The target is a (4Fe-4S)-binding protein from Syntrophobacterales bacterium CG23_combo_of_CG06-09_8_20_14_all_48_27.

Target sequence: MKGSDFCLLVTEPTPFGLNDLKLAVEMVRKLGVPLGVLINCSDIGDRKVWQYCEIEKIPLLMEIPFERRIAVAYSKGVPLVEEIPEYRKRFQDLYCHMENKVREKSE

Starting minibinder sequence: NDSDFFSILFLFGGSGGVIPFSLKRSDGESAARAIERFIRILSVLINLLNIAYEFVKSDKARRSIKKEIKEFKQERRQLLRALKELRQ

A model of the two together, with the target as the first chain:
Amino acid sequence: MKGSDFCLLVTEPTPFGLNDLKLAVEMVRKLGVPLGVLINCSDIGDRKVWQYCEIEKIPLLMEIPFERRIAVAYSKGVPLVEEIPEYRKRFQDLYCHMENKVREKSE
Amino acid sequence: NDSDFFSILFLFGGSGGVIPFSLKRSDGESAARAIERFIRILSVLINLLNIAYEFVKSDKARRSIKKEIKEFKQERRQLLRALKELRQ
């Protein structure tokens, strides 16, 4: 973490995911590294992760739903971008967004 | 019970890598459900690291990314085996 330009926190909208997210945010903020959140399984659970990020002014960078095709790919260990090619663009956009955020801080 | 909770952290930068994390089962979460959650998280990170590798130009950073991908894939294989054994 120290010496890094950006921290992407991956979580799920469950009480377990929210608790993990809160702990990670506390740690990363002590290091002064910019951070953003990716919400996996975004279409299940509750909205407490979104509410937390809004209150804490944490950027939500990407959401991945818990669809059957996605769940099957995960259980097989197949990369999501190979199973559902449309996600390649989504991950590219995520990477570019994080890189731009880092550039903005350094300027 | 391990009390350390980590969401997986992905770090970008000239000297960056992905910080190894300690997977922790939350209270009331079955071992199988915890393992499934960790497999999903690792799968997301592997996808992102593969994309990052396409954009990064530094030889040092590229080697670091490949190392992290290999380590995450190994961890995911271990978790998949553990899940299979739990469901026998």

All structures and binding outcomes here are computer predictions, not measurements.

Q: In the binder's second helix, Phe55 rests against target Gln92, Tyr95 and Cys96. Is phenylalanine 55 to asparagine a neutral mutation for predicted binding?

A: Yes, neutral, so the starting design remains the parent, the best design so far. Asn55 keeps the Tyr95 contact and hydrogen bonds to Gln92, which may offset the loss of the ring.

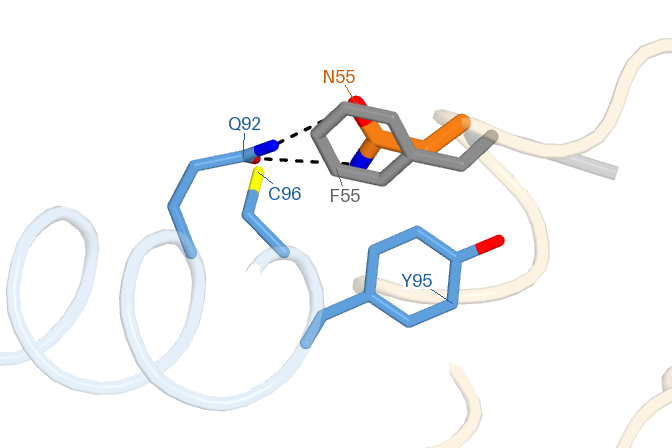
Phenylalanine 55 (gray) to asparagine (orange), with target Gln92, Tyr95 and Cys96 in blue. In every panel, a dashed line is a polar contact in that particular model; only those that persist from model to model count as bonds in the text.

Q: On the same helix, Asn47 touches target Pro79, Leu80 and Phe91 and hydrogen bonds to the Leu80 backbone. Were the binder to carry asparagine 47 to aspartate, how would it fare?

A: Likely on par with the parent, which stays. The similarly shaped aspartate keeps those contacts and adds a hydrogen bond to target Tyr74, a gain perhaps cancelled by the cost of partly burying a charge.

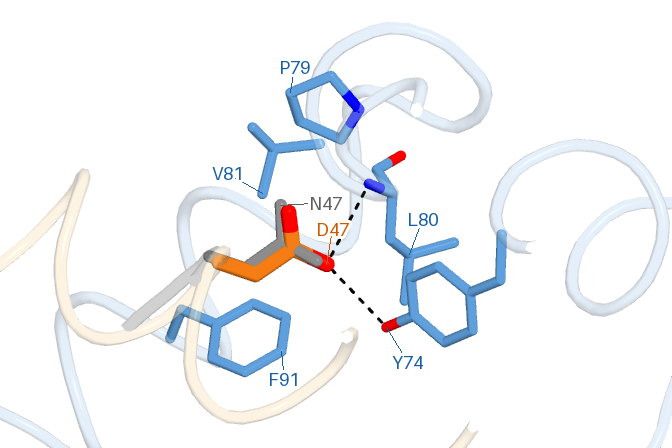
Asparagine 47 to aspartate, with target Tyr74, Pro79, Leu80 and Phe91.

Q: Leu9, in the binder's first strand, lies against target Met1, Cys7 and Leu9. Is leucine 9 to valine a predicted improvement or a regression?

A: Neither, and the parent stands. The shorter valine reaches only Cys7, suggesting that the other two contacts contribute little.

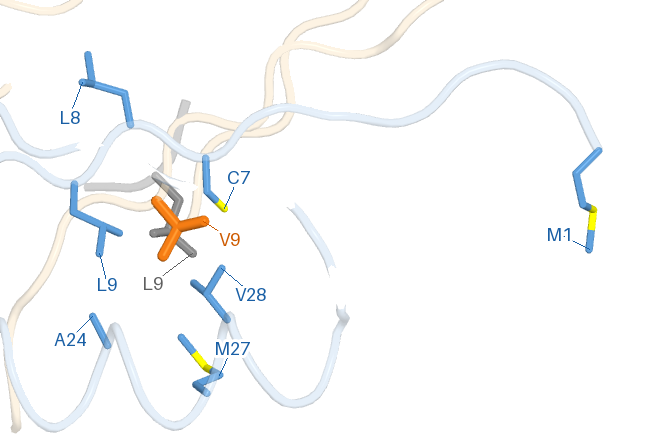
Leucine 9 to valine, with target Met1, Cys7 and Leu9.

Q: Further along that strand, Leu11 meets target Met1, Ser4 and Cys7. Does leucine 11 to glutamate rate as positive, negative or null for predicted affinity?

A: Null, most likely, and it is not kept. Glutamate lies near the like-charged target Asp5, but the binder shifts, and its Ile8 and Phe10 gain backbone hydrogen bonds to target Leu8 and Phe6. That pairing may balance the repulsion.

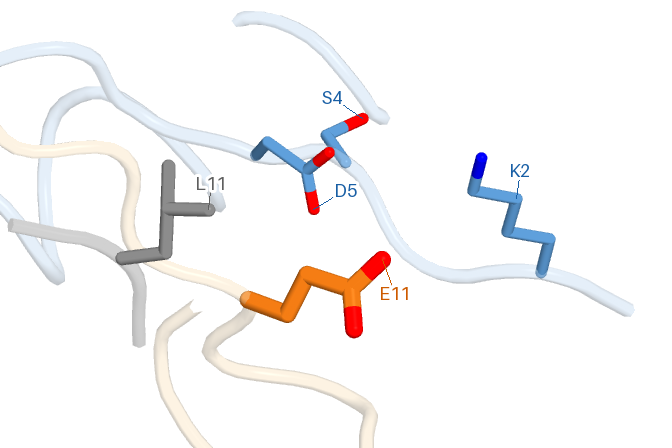
Leucine 11 to glutamate, with target Lys2, Ser4 and Asp5.

Q: This trial combines leucine 11 to tyrosine, at that same site, with glycine 14 to serine and serine 15 to arginine, two loop positions without lasting target contacts. How does the variant stack up against the parent?

A: Roughly level in predicted binding, so the parent stays. Tyr11 touches target Met1 and Met27, while the loop residues still find no regular partner. One modest patch of contacts seems to replace another.

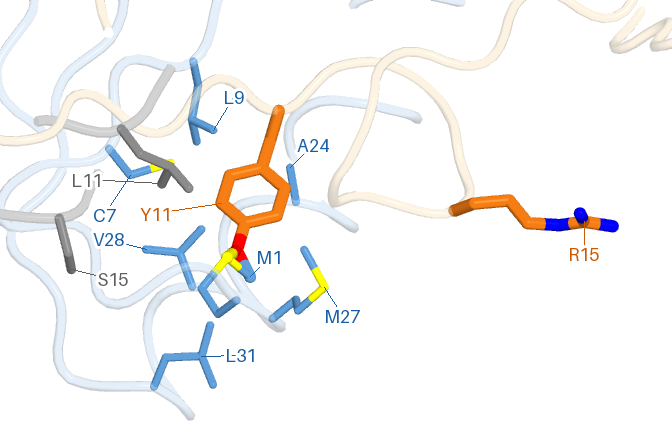
Leucine 11 to tyrosine and serine 15 to arginine, with target Met1, Cys7 and Met27.

Q: Arg76, in the binder's third helix, leans on target Gly77 and hydrogen bonds to its backbone. With arginine 76 to lysine, would predicted binding get stronger?

A: No, it would stay about the same, and arginine is retained. Lysine loses the bond and only grazes target Tyr74, so that bond appears dispensable.

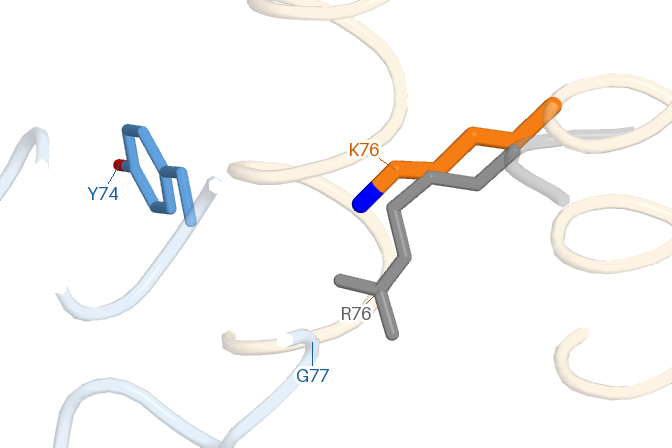
Arginine 76 to lysine, with target Tyr74 and Gly77.

Q: Ile51, in the binder's second helix, sits among target Arg88, Phe91 and Gln92. Is isoleucine 51 to arginine neutral for binding?

A: No, it is predicted to be detrimental and is dropped. The variant cannot be placed reliably on the target, so its contacts are unknown. Plausibly, a long, positive side chain suits neither the ring of Phe91 nor the charge of Arg88.

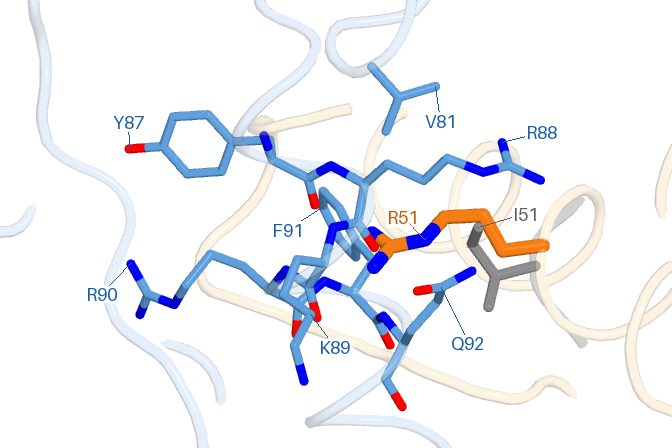
Isoleucine 51 to arginine, overlaid on the parent's pose, with target Arg88, Phe91 and Gln92.

Q: The binder's strand residue Ser7 hydrogen bonds to the backbone of target Val10. Its helical Leu48 contacts target Phe91, Leu94, Tyr95 and Met98, and its Phe55 also meets Tyr95. How would it fare with serine 7 to methionine, leucine 48 to valine and phenylalanine 55 to asparagine together?

A: Likely better than the parent, and all three mutations are carried forward. Met7 brushes target Cys7 and Leu8, Val48 settles against target Leu8 and Phe91, and Asn55 again bonds to target Gln92. The smaller valine may let the helix seat differently, but no single mutation can take the credit: only Asn55 has been tried alone, and it is neutral there.

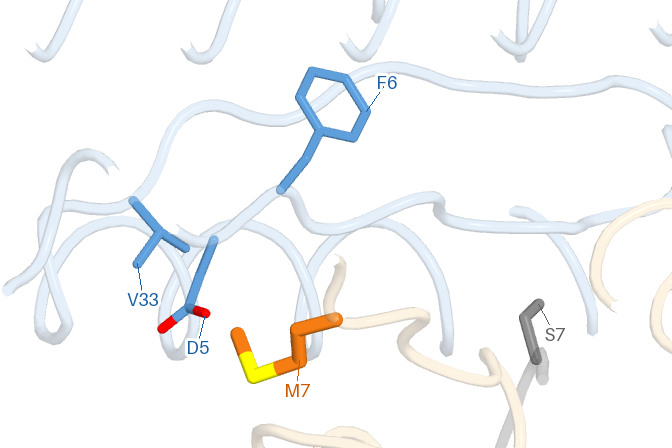
Serine 7 to methionine, with target Asp5, Phe6 and Val33.

Q: Binder Asn55 now bonds to target Gln92 and lies against Tyr95. Is asparagine 55 to proline an improvement or a regression?

A: A predicted regression, so asparagine stays. No trustworthy bound arrangement emerges. Proline lacks the backbone hydrogen used in helical bonding and may distort this part of the helix.

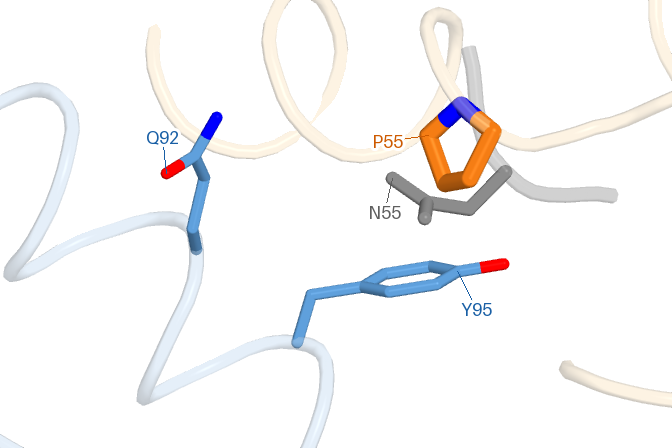
Asparagine 55 to proline, with target Gln92 and Tyr95.

Q: In the current parent, the strand residue Leu11 has no consistent target partner. Is leucine 11 to valine positive, negative or null for predicted affinity?

A: Null, most likely, leaving the parent unchanged. Valine finds no lasting partner either, so there is probably little to gain or lose.

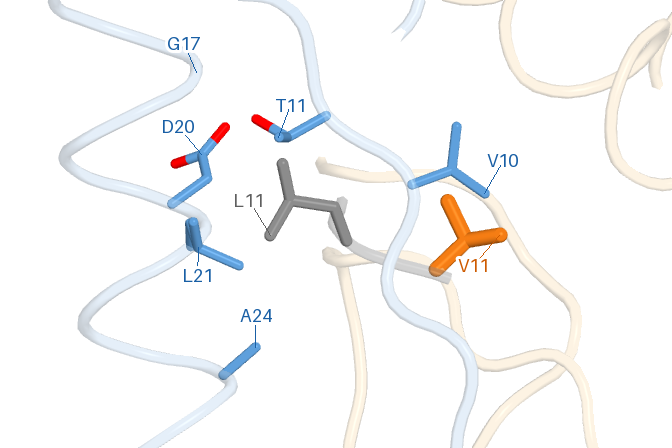
Leucine 11 to valine, with target Val10, Asp20, Leu21 and Ala24.

Q: Asparagine 55 to aspartate replaces the binder amide that bonds to target Gln92 with an acid. How does this variant compare with the parent?

A: It falls behind in predicted binding and is set aside. Asp55 still touches target Tyr95 but loses the Gln92 bond and sits near target Glu99. Since both phenylalanine and asparagine are tolerated here, charge repulsion is the likelier cause.

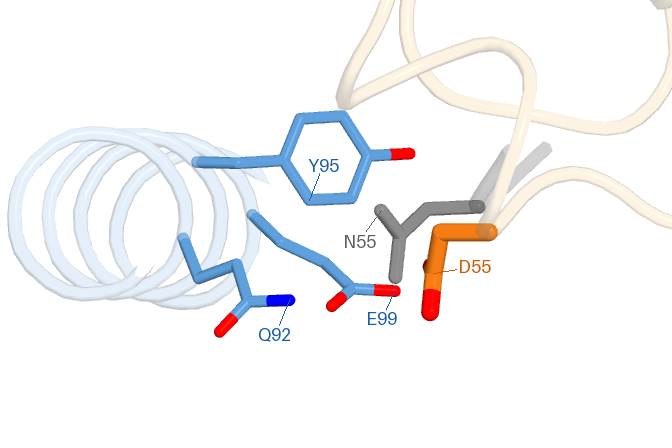
Asparagine 55 to aspartate, with target Gln92, Tyr95 and Glu99.

Q: In this parent, Asn47 touches target Leu80 and Phe91 and bonds to the Leu80 backbone. If the binder now carried asparagine 47 to aspartate, would binding get stronger?

A: Yes, it is predicted to, and this becomes the parent. Asp47 keeps those contacts and recovers one with target Pro79 that the triple mutant lacks, while binder Val48 reaches target Leu94. The same mutation is neutral in the starting design, so its value seems to depend on the surrounding residues.

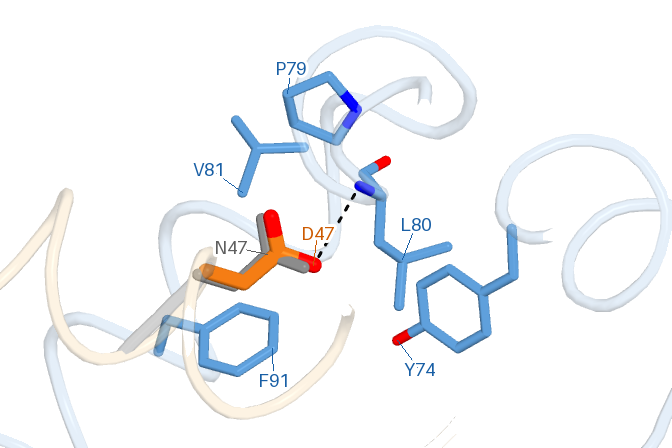
Asparagine 47 to aspartate, with target Pro79, Leu80, Val81 and Phe91.

Q: Binder Ile51 now rests on target Phe91 and Tyr95. Is isoleucine 51 to leucine a neutral change?

A: No, it is detrimental to predicted binding, and isoleucine stays. Leucine touches target Phe91 and Gln92, the binder shifts, and its Asn55 loses the bond to Gln92. With arginine also faring worse, this site appears to prefer isoleucine's particular shape as well as its hydrophobicity.

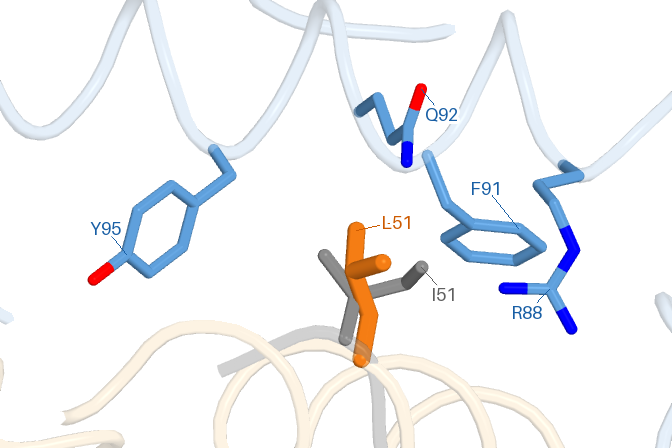
Isoleucine 51 to leucine, with target Phe91, Gln92 and Tyr95.

Q: Asn50, also in the binder's second helix, makes no sustained contact with the target. How would the binder fare with asparagine 50 to isoleucine?

A: Likely better than the parent, which it replaces. Ile50 lies against target Pro79 and Val81, and binder Asp47 now touches Val81 and bonds to its backbone. The nonpolar side chain probably extends the hydrophobic interface and steadies Asp47.

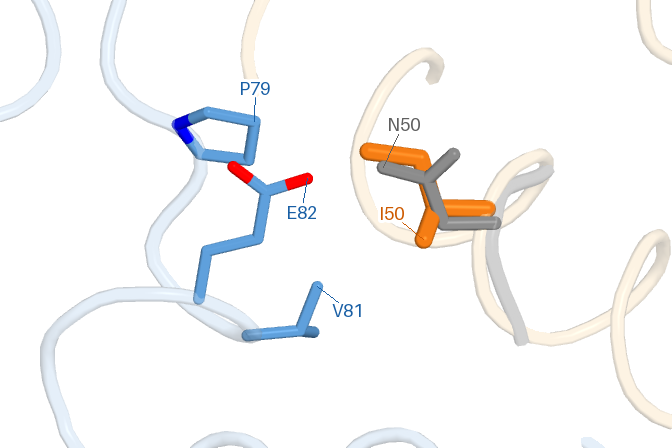
Asparagine 50 to isoleucine, with target Pro79, Val81 and Glu82.

Q: Binder Leu9 touches target Cys7, and the second helix's Leu45 touches target Val10. Binder Asp47 bonds to target Tyr74 and the backbones of Leu80 and Val81. How does a variant with leucine 9 to methionine, leucine 45 to glutamine and aspartate 47 to glutamate stack up?

A: Far behind the parent in predicted binding, and none of the three is kept. Met9 and Gln45 only skim target Leu8 and Val10, respectively. Glu47 loses the Tyr74 and Val81 bonds, the binder shifts, and its Ile50 and Ile51 part from Val81. Glutamate may be too long and glutamine too polar, though this trial cannot separate the effects.

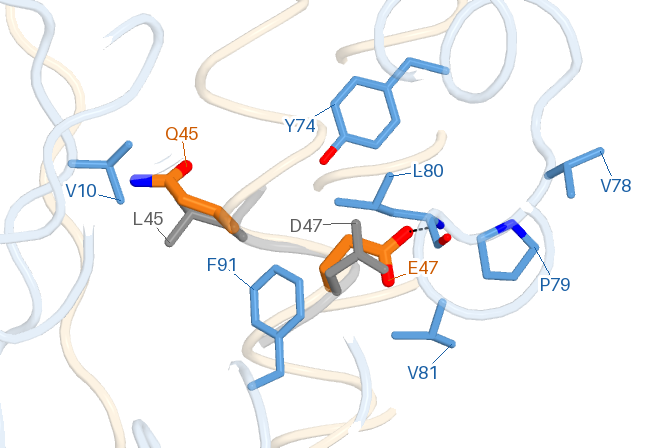
Aspartate 47 to glutamate and leucine 45 to glutamine, with target Val10, Tyr74, Leu80 and Val81.

Q: The binder's own Leu80, in its third helix, has no regular target contact. Is leucine 80 to lysine positive, negative or null for predicted affinity?

A: Positive, most likely, and it joins the parent. The pose shifts, with lysine lightly brushing target Tyr74, Ser75 and Gly77. Such faint contacts do not explain the gain.

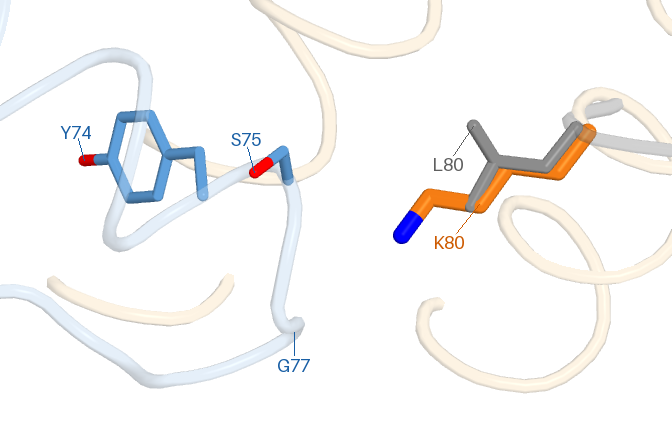
Leucine 80 to lysine, with target Tyr74, Ser75 and Gly77.

Q: Binder Asp47 nestles among target Pro79, Leu80, Val81 and Phe91, bonding to Tyr74 and the target backbone. Would aspartate 47 to glycine strengthen binding?

A: No, predicted binding weakens greatly, and aspartate stays. Glycine loses the hydrogen bonds and scarcely reaches Val81 and Phe91, while binder Val44 loses target Tyr74 and Phe91. Removing the side chain probably empties an anchoring site and may loosen the helix.

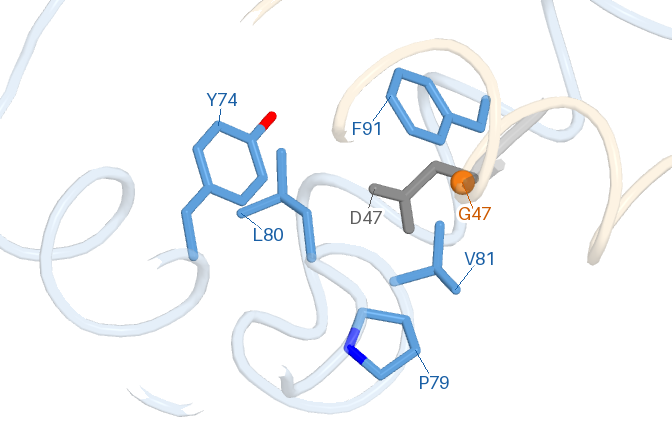
Aspartate 47 to glycine, with target Tyr74, Leu80, Val81 and Phe91.

Q: Aspartate 47 to methionine puts a flexible, nonpolar side chain where the binder bonds to target Tyr74, Leu80 and Val81. Is it an improvement or a regression?

A: A large predicted regression, so the parent stands. Methionine touches target Tyr74, Leu80 and Phe91 without hydrogen bonding, and binder Ile50 and Ile51 lose Val81. Nonpolar bulk apparently cannot replace a short hydrogen bond acceptor.

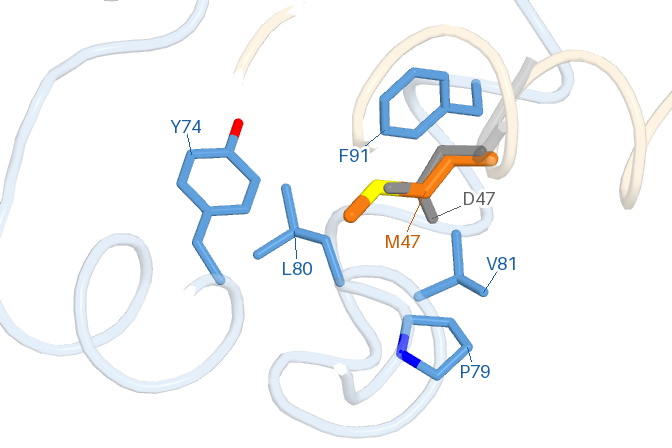
Aspartate 47 to methionine, with target Tyr74, Leu80, Val81 and Phe91.

The best design overall is predicted to bind far better than the start. It carries serine 7 to methionine, asparagine 47 to aspartate, leucine 48 to valine, asparagine 50 to isoleucine, phenylalanine 55 to asparagine and leucine 80 to lysine.

Final sequence: NDSDFFMILFLFGGSGGVIPFSLKRSDGESAARAIERFIRILSVLIDVLIIAYENVKSDKARRSIKKEIKEFKQERRQLKRALKELRQ

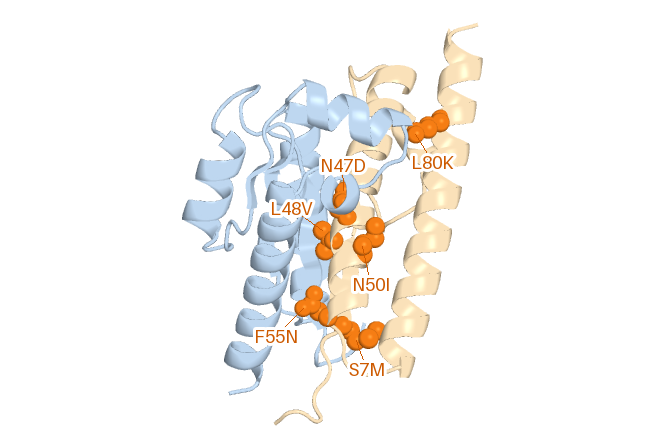
The final complex, with the target pale blue, the binder pale orange and the mutated side chains as orange spheres.

The predictions favor an interface carried by the binder's second helix. Position 47 wants a short hydrogen bond acceptor, best aspartate in the later designs, to engage target Tyr74 and the backbones of Leu80 and Val81. Around it, binder Val44, Val48, Ile50 and Ile51 supply compact, branched hydrophobic side chains for a target surface that includes Leu8, Val10, Pro79, Val81 and Phe91. Binder position 55 suits an uncharged residue, asparagine or phenylalanine, beside target Gln92 and Tyr95. Binder Arg37, Arg40 and Glu54 form modelled salt bridges with target Asp20, Glu12 and Arg88, respectively, though no trial tests them. Lysine is favored at binder position 80 for unclear reasons, while positions 9, 11 and 76 tolerate the single mutations tried.

The changes to avoid in the binder are glycine, methionine and possibly glutamate at 47, arginine or even leucine at 51, and proline or a negative charge at 55.